Target, bacterial membrane-bound FAD-containing D-sorbitol dehydrogenase: MIERFLAFSAEVTAFTEFELRGTGQAEAYLTAVEGVIGGVLLGELLDAYERVPRGSKDKRVSGLRREIFGDEKLGPIARNIIKLWYIGIWYELPHAWTEAFGAIEKNVLFMVSASAYTEGLLWVAIGANPPGAKGPGYGSWVGPPQIEKA

Starting design, a 92-residue minibinder: MSERSRLLSRVEREVVEEFRRRGARVIPSRLTEDVAVLVVETPDFELIVSLVVEEGLRVRLRAINLDDPNDPYGKRRAREFLRAAEEIARRA

This is the structural model for those sequences.
Amino acid sequence: MIERFLAFSAEVTAFTEFELRGTGQAEAYLTAVEGVIGGVLLGELLDAYERVPRGSKDKRVSGLRREIFGDEKLGPIARNIIKLWYIGIWYELPHAWTEAFGAIEKNVLFMVSASAYTEGLLWVAIGANPPGAKGPGYGSWVGPPQIEKA
Amino acid sequence: MSERSRLLSRVEREVVEEFRRRGARVIPSRLTEDVAVLVVETPDFELIVSLVVEEGLRVRLRAINLDDPNDPYGKRRAREFLRAAEEIARRA
Repeated sequence: MIERFLAFSAEVTAFTEFELRGTGQAEAYLTAVEGVIGGVLLGELLDAYERVPRGSKDKRVSGLRREIFGDEKLGPIARNIIKLWYIGIWYELPHAWTEAFGAIEKNVLFMVSASAYTEGLLWVAIGANPPGAKGPGYGSWVGPPQIEKA
Repeated sequence: MSERSRLLSRVEREVVEEFRRRGARVIPSRLTEDVAVLVVETPDFELIVSLVVEEGLRVRLRAINLDDPNDPYGKRRAREFLRAAEEIARRA
């Protein structure tokens, strides 16, 4: 499961598996996703990923859109996994999703951990430092993000 | 609250209002004094938009398209959203 999850995550985040392992978050994010959506639905997503035809980058992008990102059930889950890797936060799936596929009790907004926040891919992607990265004299205020529901 | 944080809050509010006016669901988060993140959802695309306060009290926008992380400007409607937010940040 973890190897399949990392292969998917690397392609859709545009980071290498090596870089993703380097965050130390792979097991925590897999556990969080499976804890929210269950092993059956996570398996459906990973099965869809493995159906994407081999080929050029353009062929991969088209296949990912067809099999996952354009799918009304799997697309929102995939985008939530990308947000987990970048920000460390699970966002509530859209209202339309729960109407179509059923409510999930654990599908609420939450931060996986403080380390997920500081090790998020976002900091690399935007060229910024997470809180505490420069030591006590810089970024001395530290805390979880303030999150608003839309 | 620092001058940097006040600037970021103003820009964040204006960008959130503009994206919502354009029909997006927007979930803002303040990550640090200098960084705010907006999860922006539309029927056609989803973005992570970050607003970063740089030295000189300027706000810079970065975006990740959740359907294609390396090409946030490739989709016309996403590009229109991002250009509107860039103008707000530039005027700040």

The site was largely helical, combining the target's basic R79 and K83 with a hydrophobic surface that included Y86, I87, Y117, W123, I126 and the loop residue Y91. The binder covered it with four strands and an adjoining loop. All structures and binding outcomes described here were computed, not measured. Each variant was made from, and compared with, the best design so far, termed the incumbent.

## Variant 1: D67E

Per the model, binding after D67E moved neither up nor down relative to the starting design, which remained the incumbent. In the binder's loop, D67 had formed a salt bridge with target R79. The longer glutamate lay against target F69 instead, apparently an even exchange.

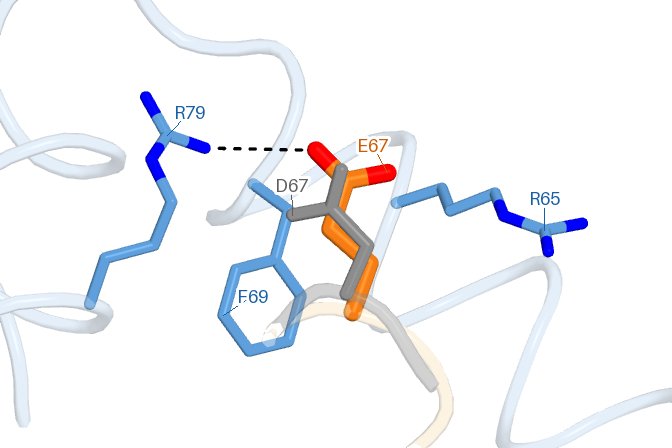
D67E, with the old side chain in gray, the new one in orange and target R65, F69 and R79 in blue. In every panel, a dashed line is a polar contact in that particular model; a bond that most other predictions lack is treated as absent in the text.

## Variant 2: S29H

The S29H variant was predicted to bind about as strongly as the incumbent and was not kept. On the binder's first strand, serine had only grazed target Y91, Q146 and I147. Histidine contacted Y91 and I147 and hydrogen-bonded to Y91 and the Q146 backbone, without evident benefit.

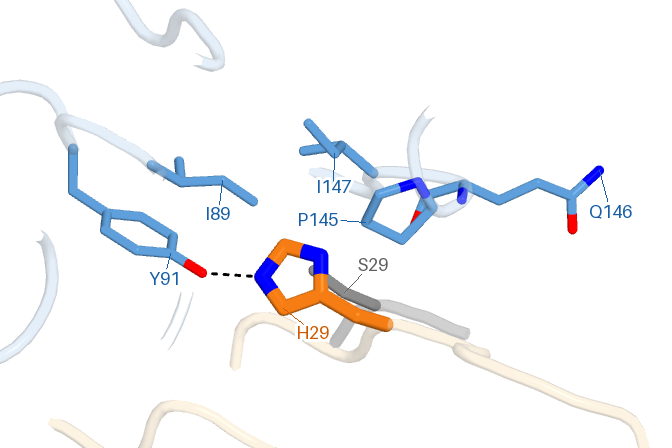
S29H with target I89, Y91, P145, Q146 and I147.

## Variant 3: L31F+V39L+L66F

Against the incumbent, L31F+V39L+L66F was modelled as far weaker. The binder adopted a different pose, in which its first-strand F31 exchanged target W123 and P145 for I89 and M111 and lost the backbone hydrogen bond to target Y117. Second-strand L39 lost target K83, and loop residue F66 lost target R79. The larger side chains may together have been too bulky for the original fit.

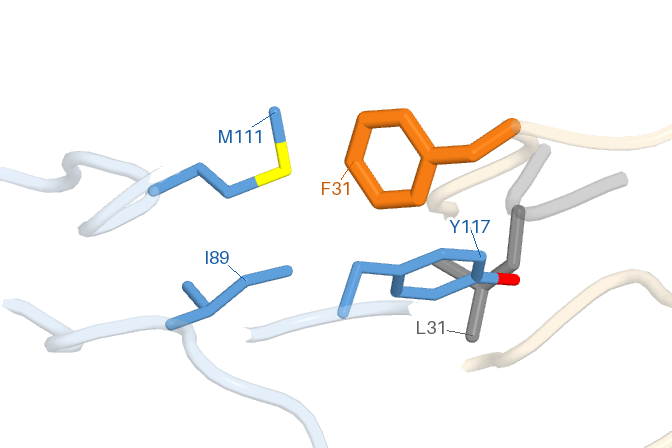
L31F with target I89, M111 and Y117, the old binder superposed on the new pose.

## Variant 4: E46Q

Computed binding after E46Q fell far below that of the incumbent. On the binder's third strand, E46 had formed salt bridges with target R79 and K83. Glutamine, similar in size but neutral, still touched R79 but lost the ion pairs, suggesting that charge was what mattered.

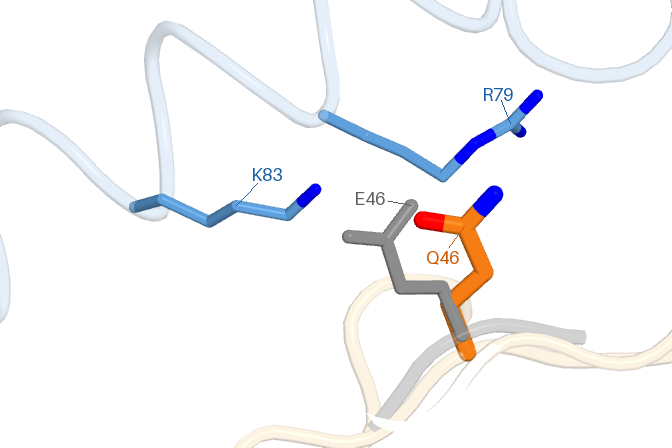
E46Q with target R79 and K83.

## Variant 5: V37E

The V37E variant appeared in the prediction to bind much less strongly than the incumbent. The binder's second-strand valine had lightly touched target I87 and L122, whereas glutamate pressed against I87. Stripping water from a carboxylate in these nonpolar surroundings was probably costly.

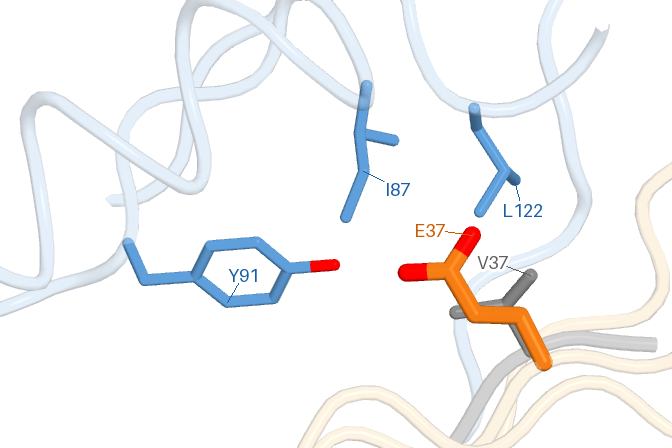
V37E with target I87, Y91 and L122.

## Variant 6: L31M

Against the incumbent, L31M was predicted to be stronger, and it was carried forward. On the first strand, methionine kept the contacts with target Y117 and W123 and the backbone hydrogen bond to Y117, while trading target P145 for I87. Binder V37 also settled against target L122. The flexible, unbranched side chain may have let this hydrophobic region fit more closely.

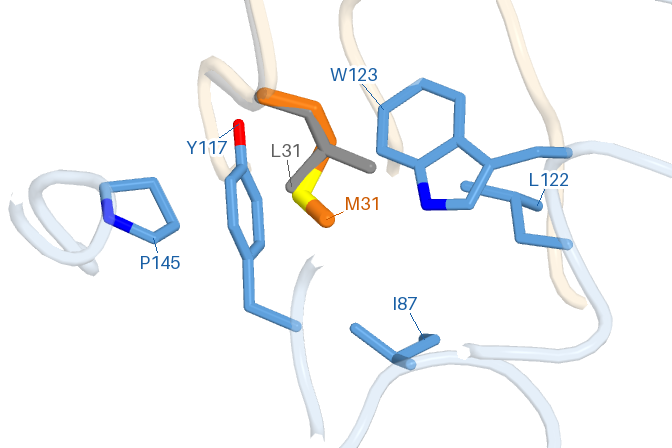
L31M with target I87, Y117, L122, W123 and P145.

## Variant 7: I27V+P28H+E46Q

Per the model, binding after I27V+P28H+E46Q dropped steeply relative to the new incumbent. On the first strand, V27 still met target Y91 and H28 kept the backbone pairing with target E148, although binder R25 and P69 lost target A150 and T13, respectively. Q46 again lacked the salt bridges, a likely contributor given the effect of E46Q alone.

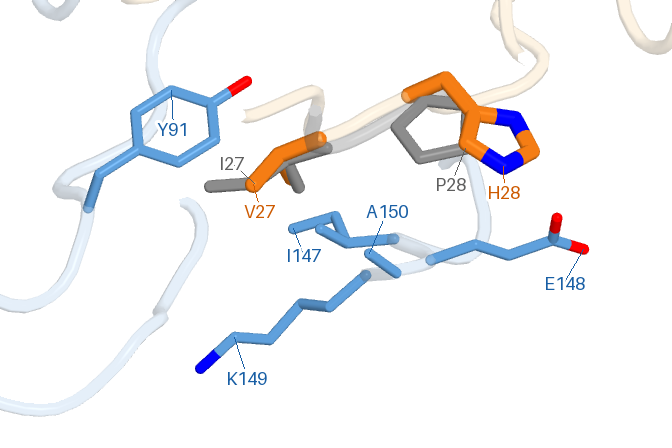
I27V+P28H with target Y91, I147, E148, K149 and A150.

## Variant 8: M31L+V52R+K75L

The M31L+V52R+K75L variant was predicted to bind less strongly than the incumbent. Third-strand R52 gained hydrogen bonds to the backbone of target I126 and G127, while binder loop position 75 made no steady contact before or after. The restored L31 lost target I87 and the hydrogen bond to target Y117, and binder E46 lost its salt bridge with target R79. These losses may have outweighed any gain from the arginine.

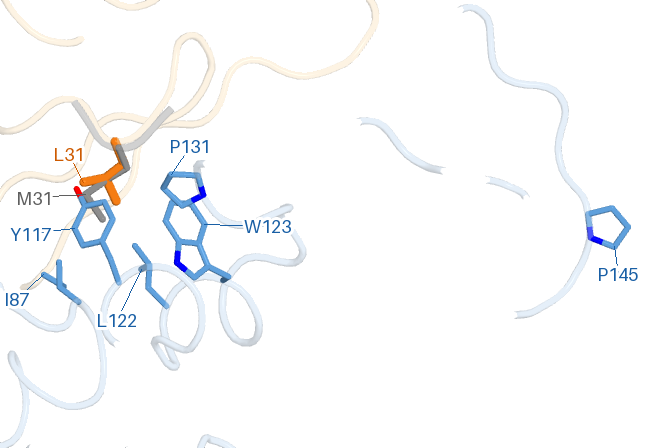
M31L with target I87, Y117, L122, W123, P131 and P145.

## Variant 9: R30I+E46M+R62K

Compared with the incumbent, R30I+E46M+R62K was computed to be far weaker. M46 lay along target R79 and K83 but could not pair with their charges. First-strand I30 took over target I87 and Y117 from binder M31, and fourth-strand K62 hydrogen-bonded to the backbone of target A125 and I126. Both the lost charge and the rearranged first-strand contacts were plausible causes.

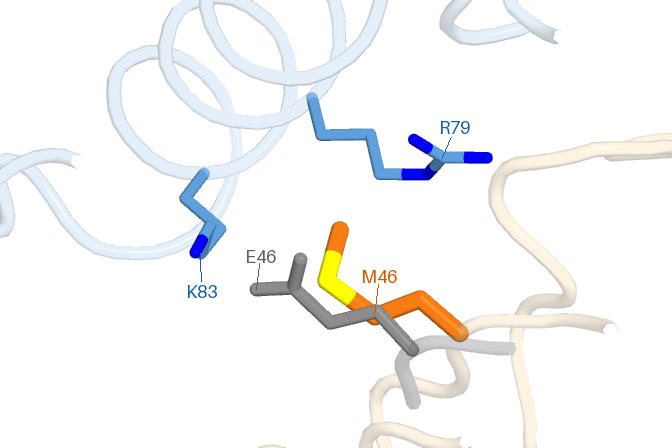
E46M with target R79 and K83.

## Variant 10: I27H+V35F+S50K

Predicted binding after I27H+V35F+S50K moved sharply downward from the incumbent. Previously, binder I27 had contacted target Y91 and A150, V35 target W123 and I126, and S50 target I126. The variant could not be placed reliably, so crowding or unfavorable charge near I126 remained a conjecture.

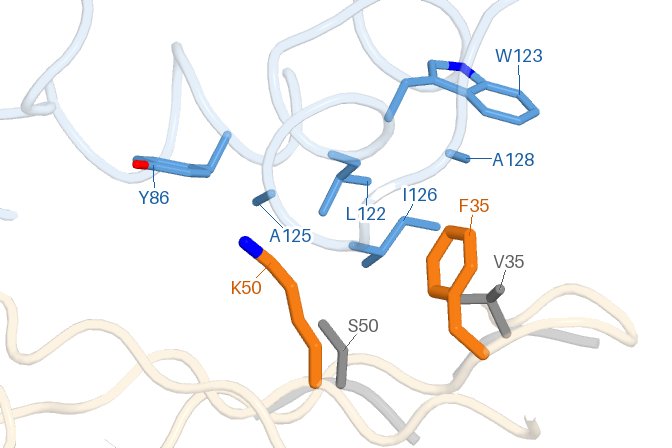
V35F+S50K with target Y86, L122, W123, A125, I126 and A128.

## Variant 11: S29Q+T32S+L66D

In the model, S29Q+T32S+L66D seemed to bind far less strongly than the incumbent. Q29 reached target I89, but S32 lost target W123. In the binder's loop, D66 replaced leucine's packing against target R79, I82 and K83 with a salt bridge to R79. The pose shifted, binder E46 lost its own bridge to R79, and binder I48 left target Y86. The new ion pair may have displaced an existing one while sacrificing nonpolar contact.

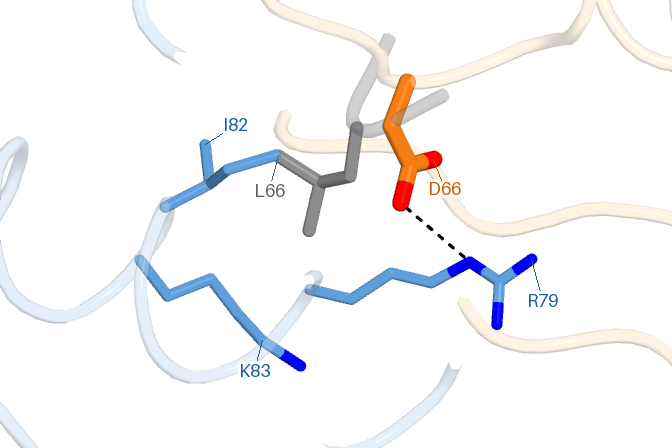
L66D with target R79, I82 and K83.

## Variant 12: V52K+R62K+D67E

Against the incumbent, V52K+R62K+D67E was modelled as stronger, and all three mutations were carried forward. Where V52 had only brushed target I126, K52 reached target A128 and hydrogen-bonded to the G127 backbone. K62 stayed against target I126, and E67 added a salt bridge with target R65 while retaining R79 and F69. Longer side chains probably extended the interface, but no single mutation could be credited, and D67E alone had earlier been neutral.

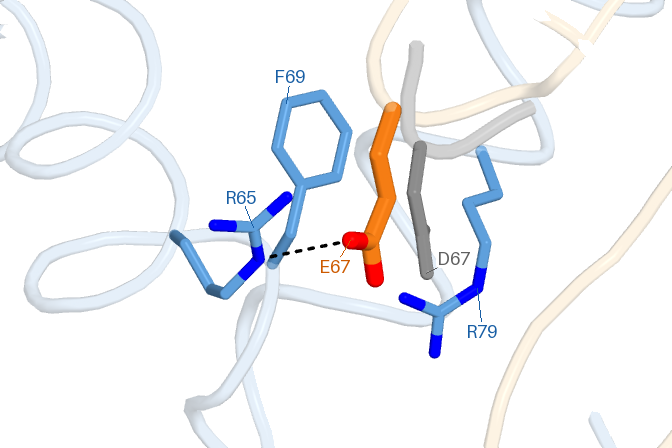
D67E with target R65, F69 and R79.

## Variant 13: E46D+R60S+I64V

Per the model, binding after E46D+R60S+I64V fell far below that of the new incumbent. D46 retained the salt bridges with target R79 and K83. On the fourth strand, V64 still touched target Y86, while S60 lost arginine's hydrogen bond to the target I126 backbone. All three side chains were shorter, but the contacts did not explain so large a decline.

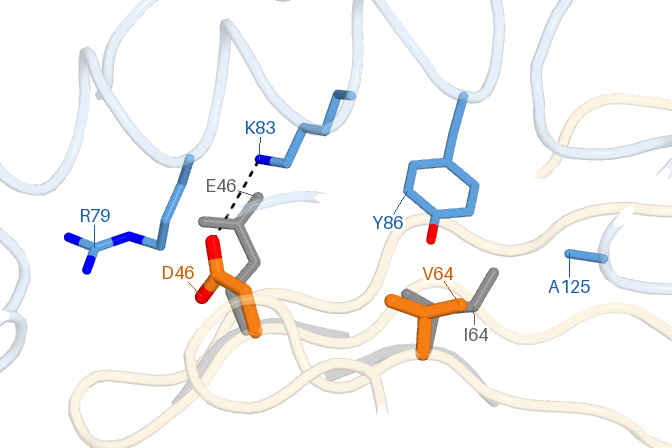
E46D+I64V with target R79, K83, Y86 and A125.

## Variant 14: V39K+I64Q+N70Q

The V39K+I64Q+N70Q variant was expected to bind much less strongly than the incumbent, and its placement was uncertain. Binder V39 had rested on target K83 and Y91, and I64 on target Y86, while loop residue N70 had scarcely reached target A14. Repulsion near K83 and a polar amide against Y86 were possible explanations.

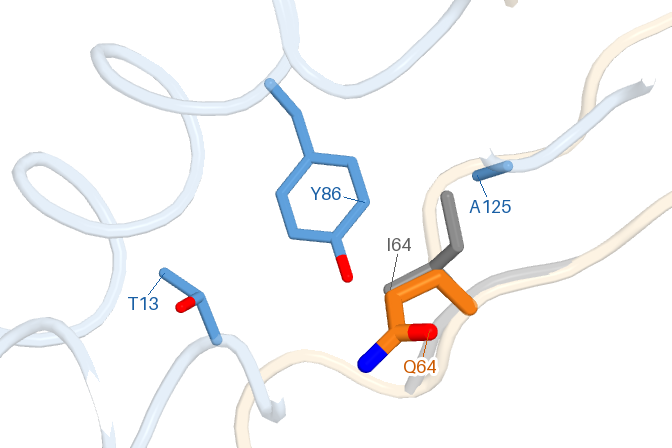
I64Q with target T13, Y86 and A125, the variant superposed on the earlier design's pose.

## Variant 15: N70P

Relative to the incumbent, N70P was predicted to be weaker. Neither side chain made much contact, but the pose shifted, binder E67 lost target R65 and F69, and binder P69 lost target T13. Proline restricts the backbone and may have pulled its loop neighbors out of position.

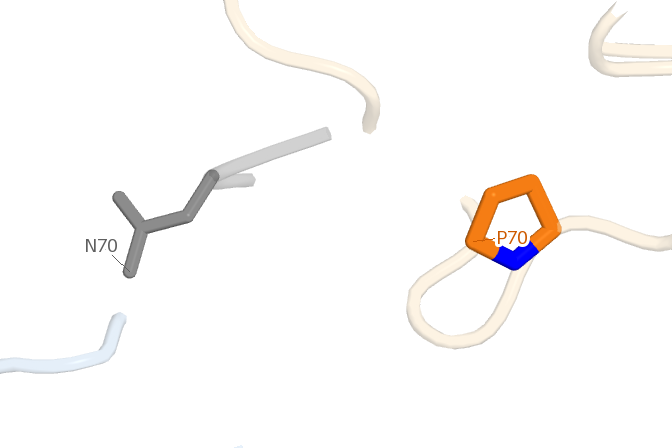
N70P with the old binder superposed on the new pose and no target residue near enough to draw.

## Variant 16: S29H

Modelled binding after S29H, now in the updated background, stayed level with the incumbent, which was retained. Histidine again turned a marginal contact with target Y91 into packing and a hydrogen bond. Binder R60 lost its hydrogen bond to the target I126 backbone, possibly offsetting that gain.

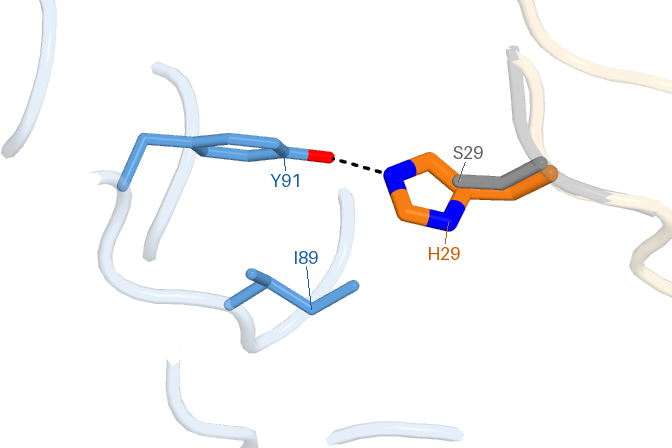
S29H with target I89 and Y91.

## Variant 17: S50A

The S50A variant was predicted to bind about as strongly as the incumbent and was not adopted. On the third strand, alanine contacted target I126 as serine had, suggesting that the hydroxyl was dispensable. The hydrogen bond from binder R60 to I126 again disappeared, at no apparent cost.

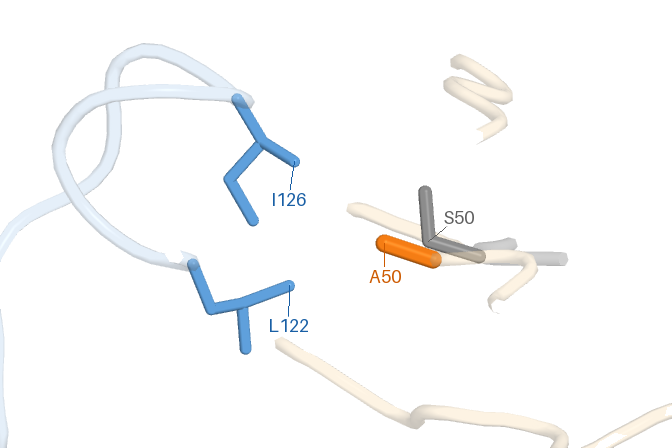
S50A with target L122 and I126.

## Final design and interface requirements

The best design was variant 12, which carried L31M+V52K+R62K+D67E. It had a confidently modelled interface and was predicted to bind far better than the starting design.

Final sequence: MSERSRLLSRVEREVVEEFRRRGARVIPSRMTEDVAVLVVETPDFELIVSLKVEEGLRVRLKAINLEDPNDPYGKRRAREFLRAAEEIARRA

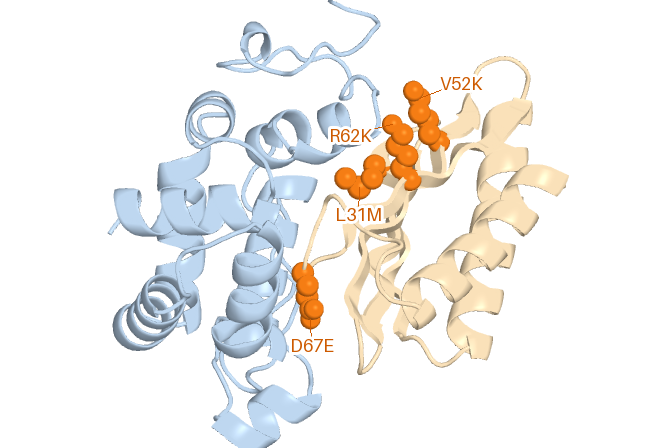
The final complex, with the target in pale blue, the binder in pale orange and side chains that differ from the start as orange spheres.

The predictions favored a nonpolar binder face built from moderately sized side chains. Methionine was preferred at position 31, against target I87, Y117 and W123. Binder T32 and V35 also met target W123, V37 met target L122, I27 and V39 met target Y91, and I48 and I64 met target Y86. Binder L66 covered target R79, I82 and K83, and either serine or alanine at position 50 suited target I126.

The target's basic patch favored acidic partners. The evidence was clearest for binder E46, paired with target R79 and K83. In the final model, binder E41 also paired with target K83, and E67 with target R65 and R79. Lysines at binder positions 52 and 62, beside target I126 to A128, were favored together with E67, although their separate contributions were unresolved.

The predictions argued against neutralizing binder E46, placing an acid at position 37 or introducing proline at position 70. Combinations that added aromatic bulk or charge to the nonpolar face, or shortened several contacting side chains at once, also fared poorly. Extra contacts from histidine at position 29 brought no predicted advantage.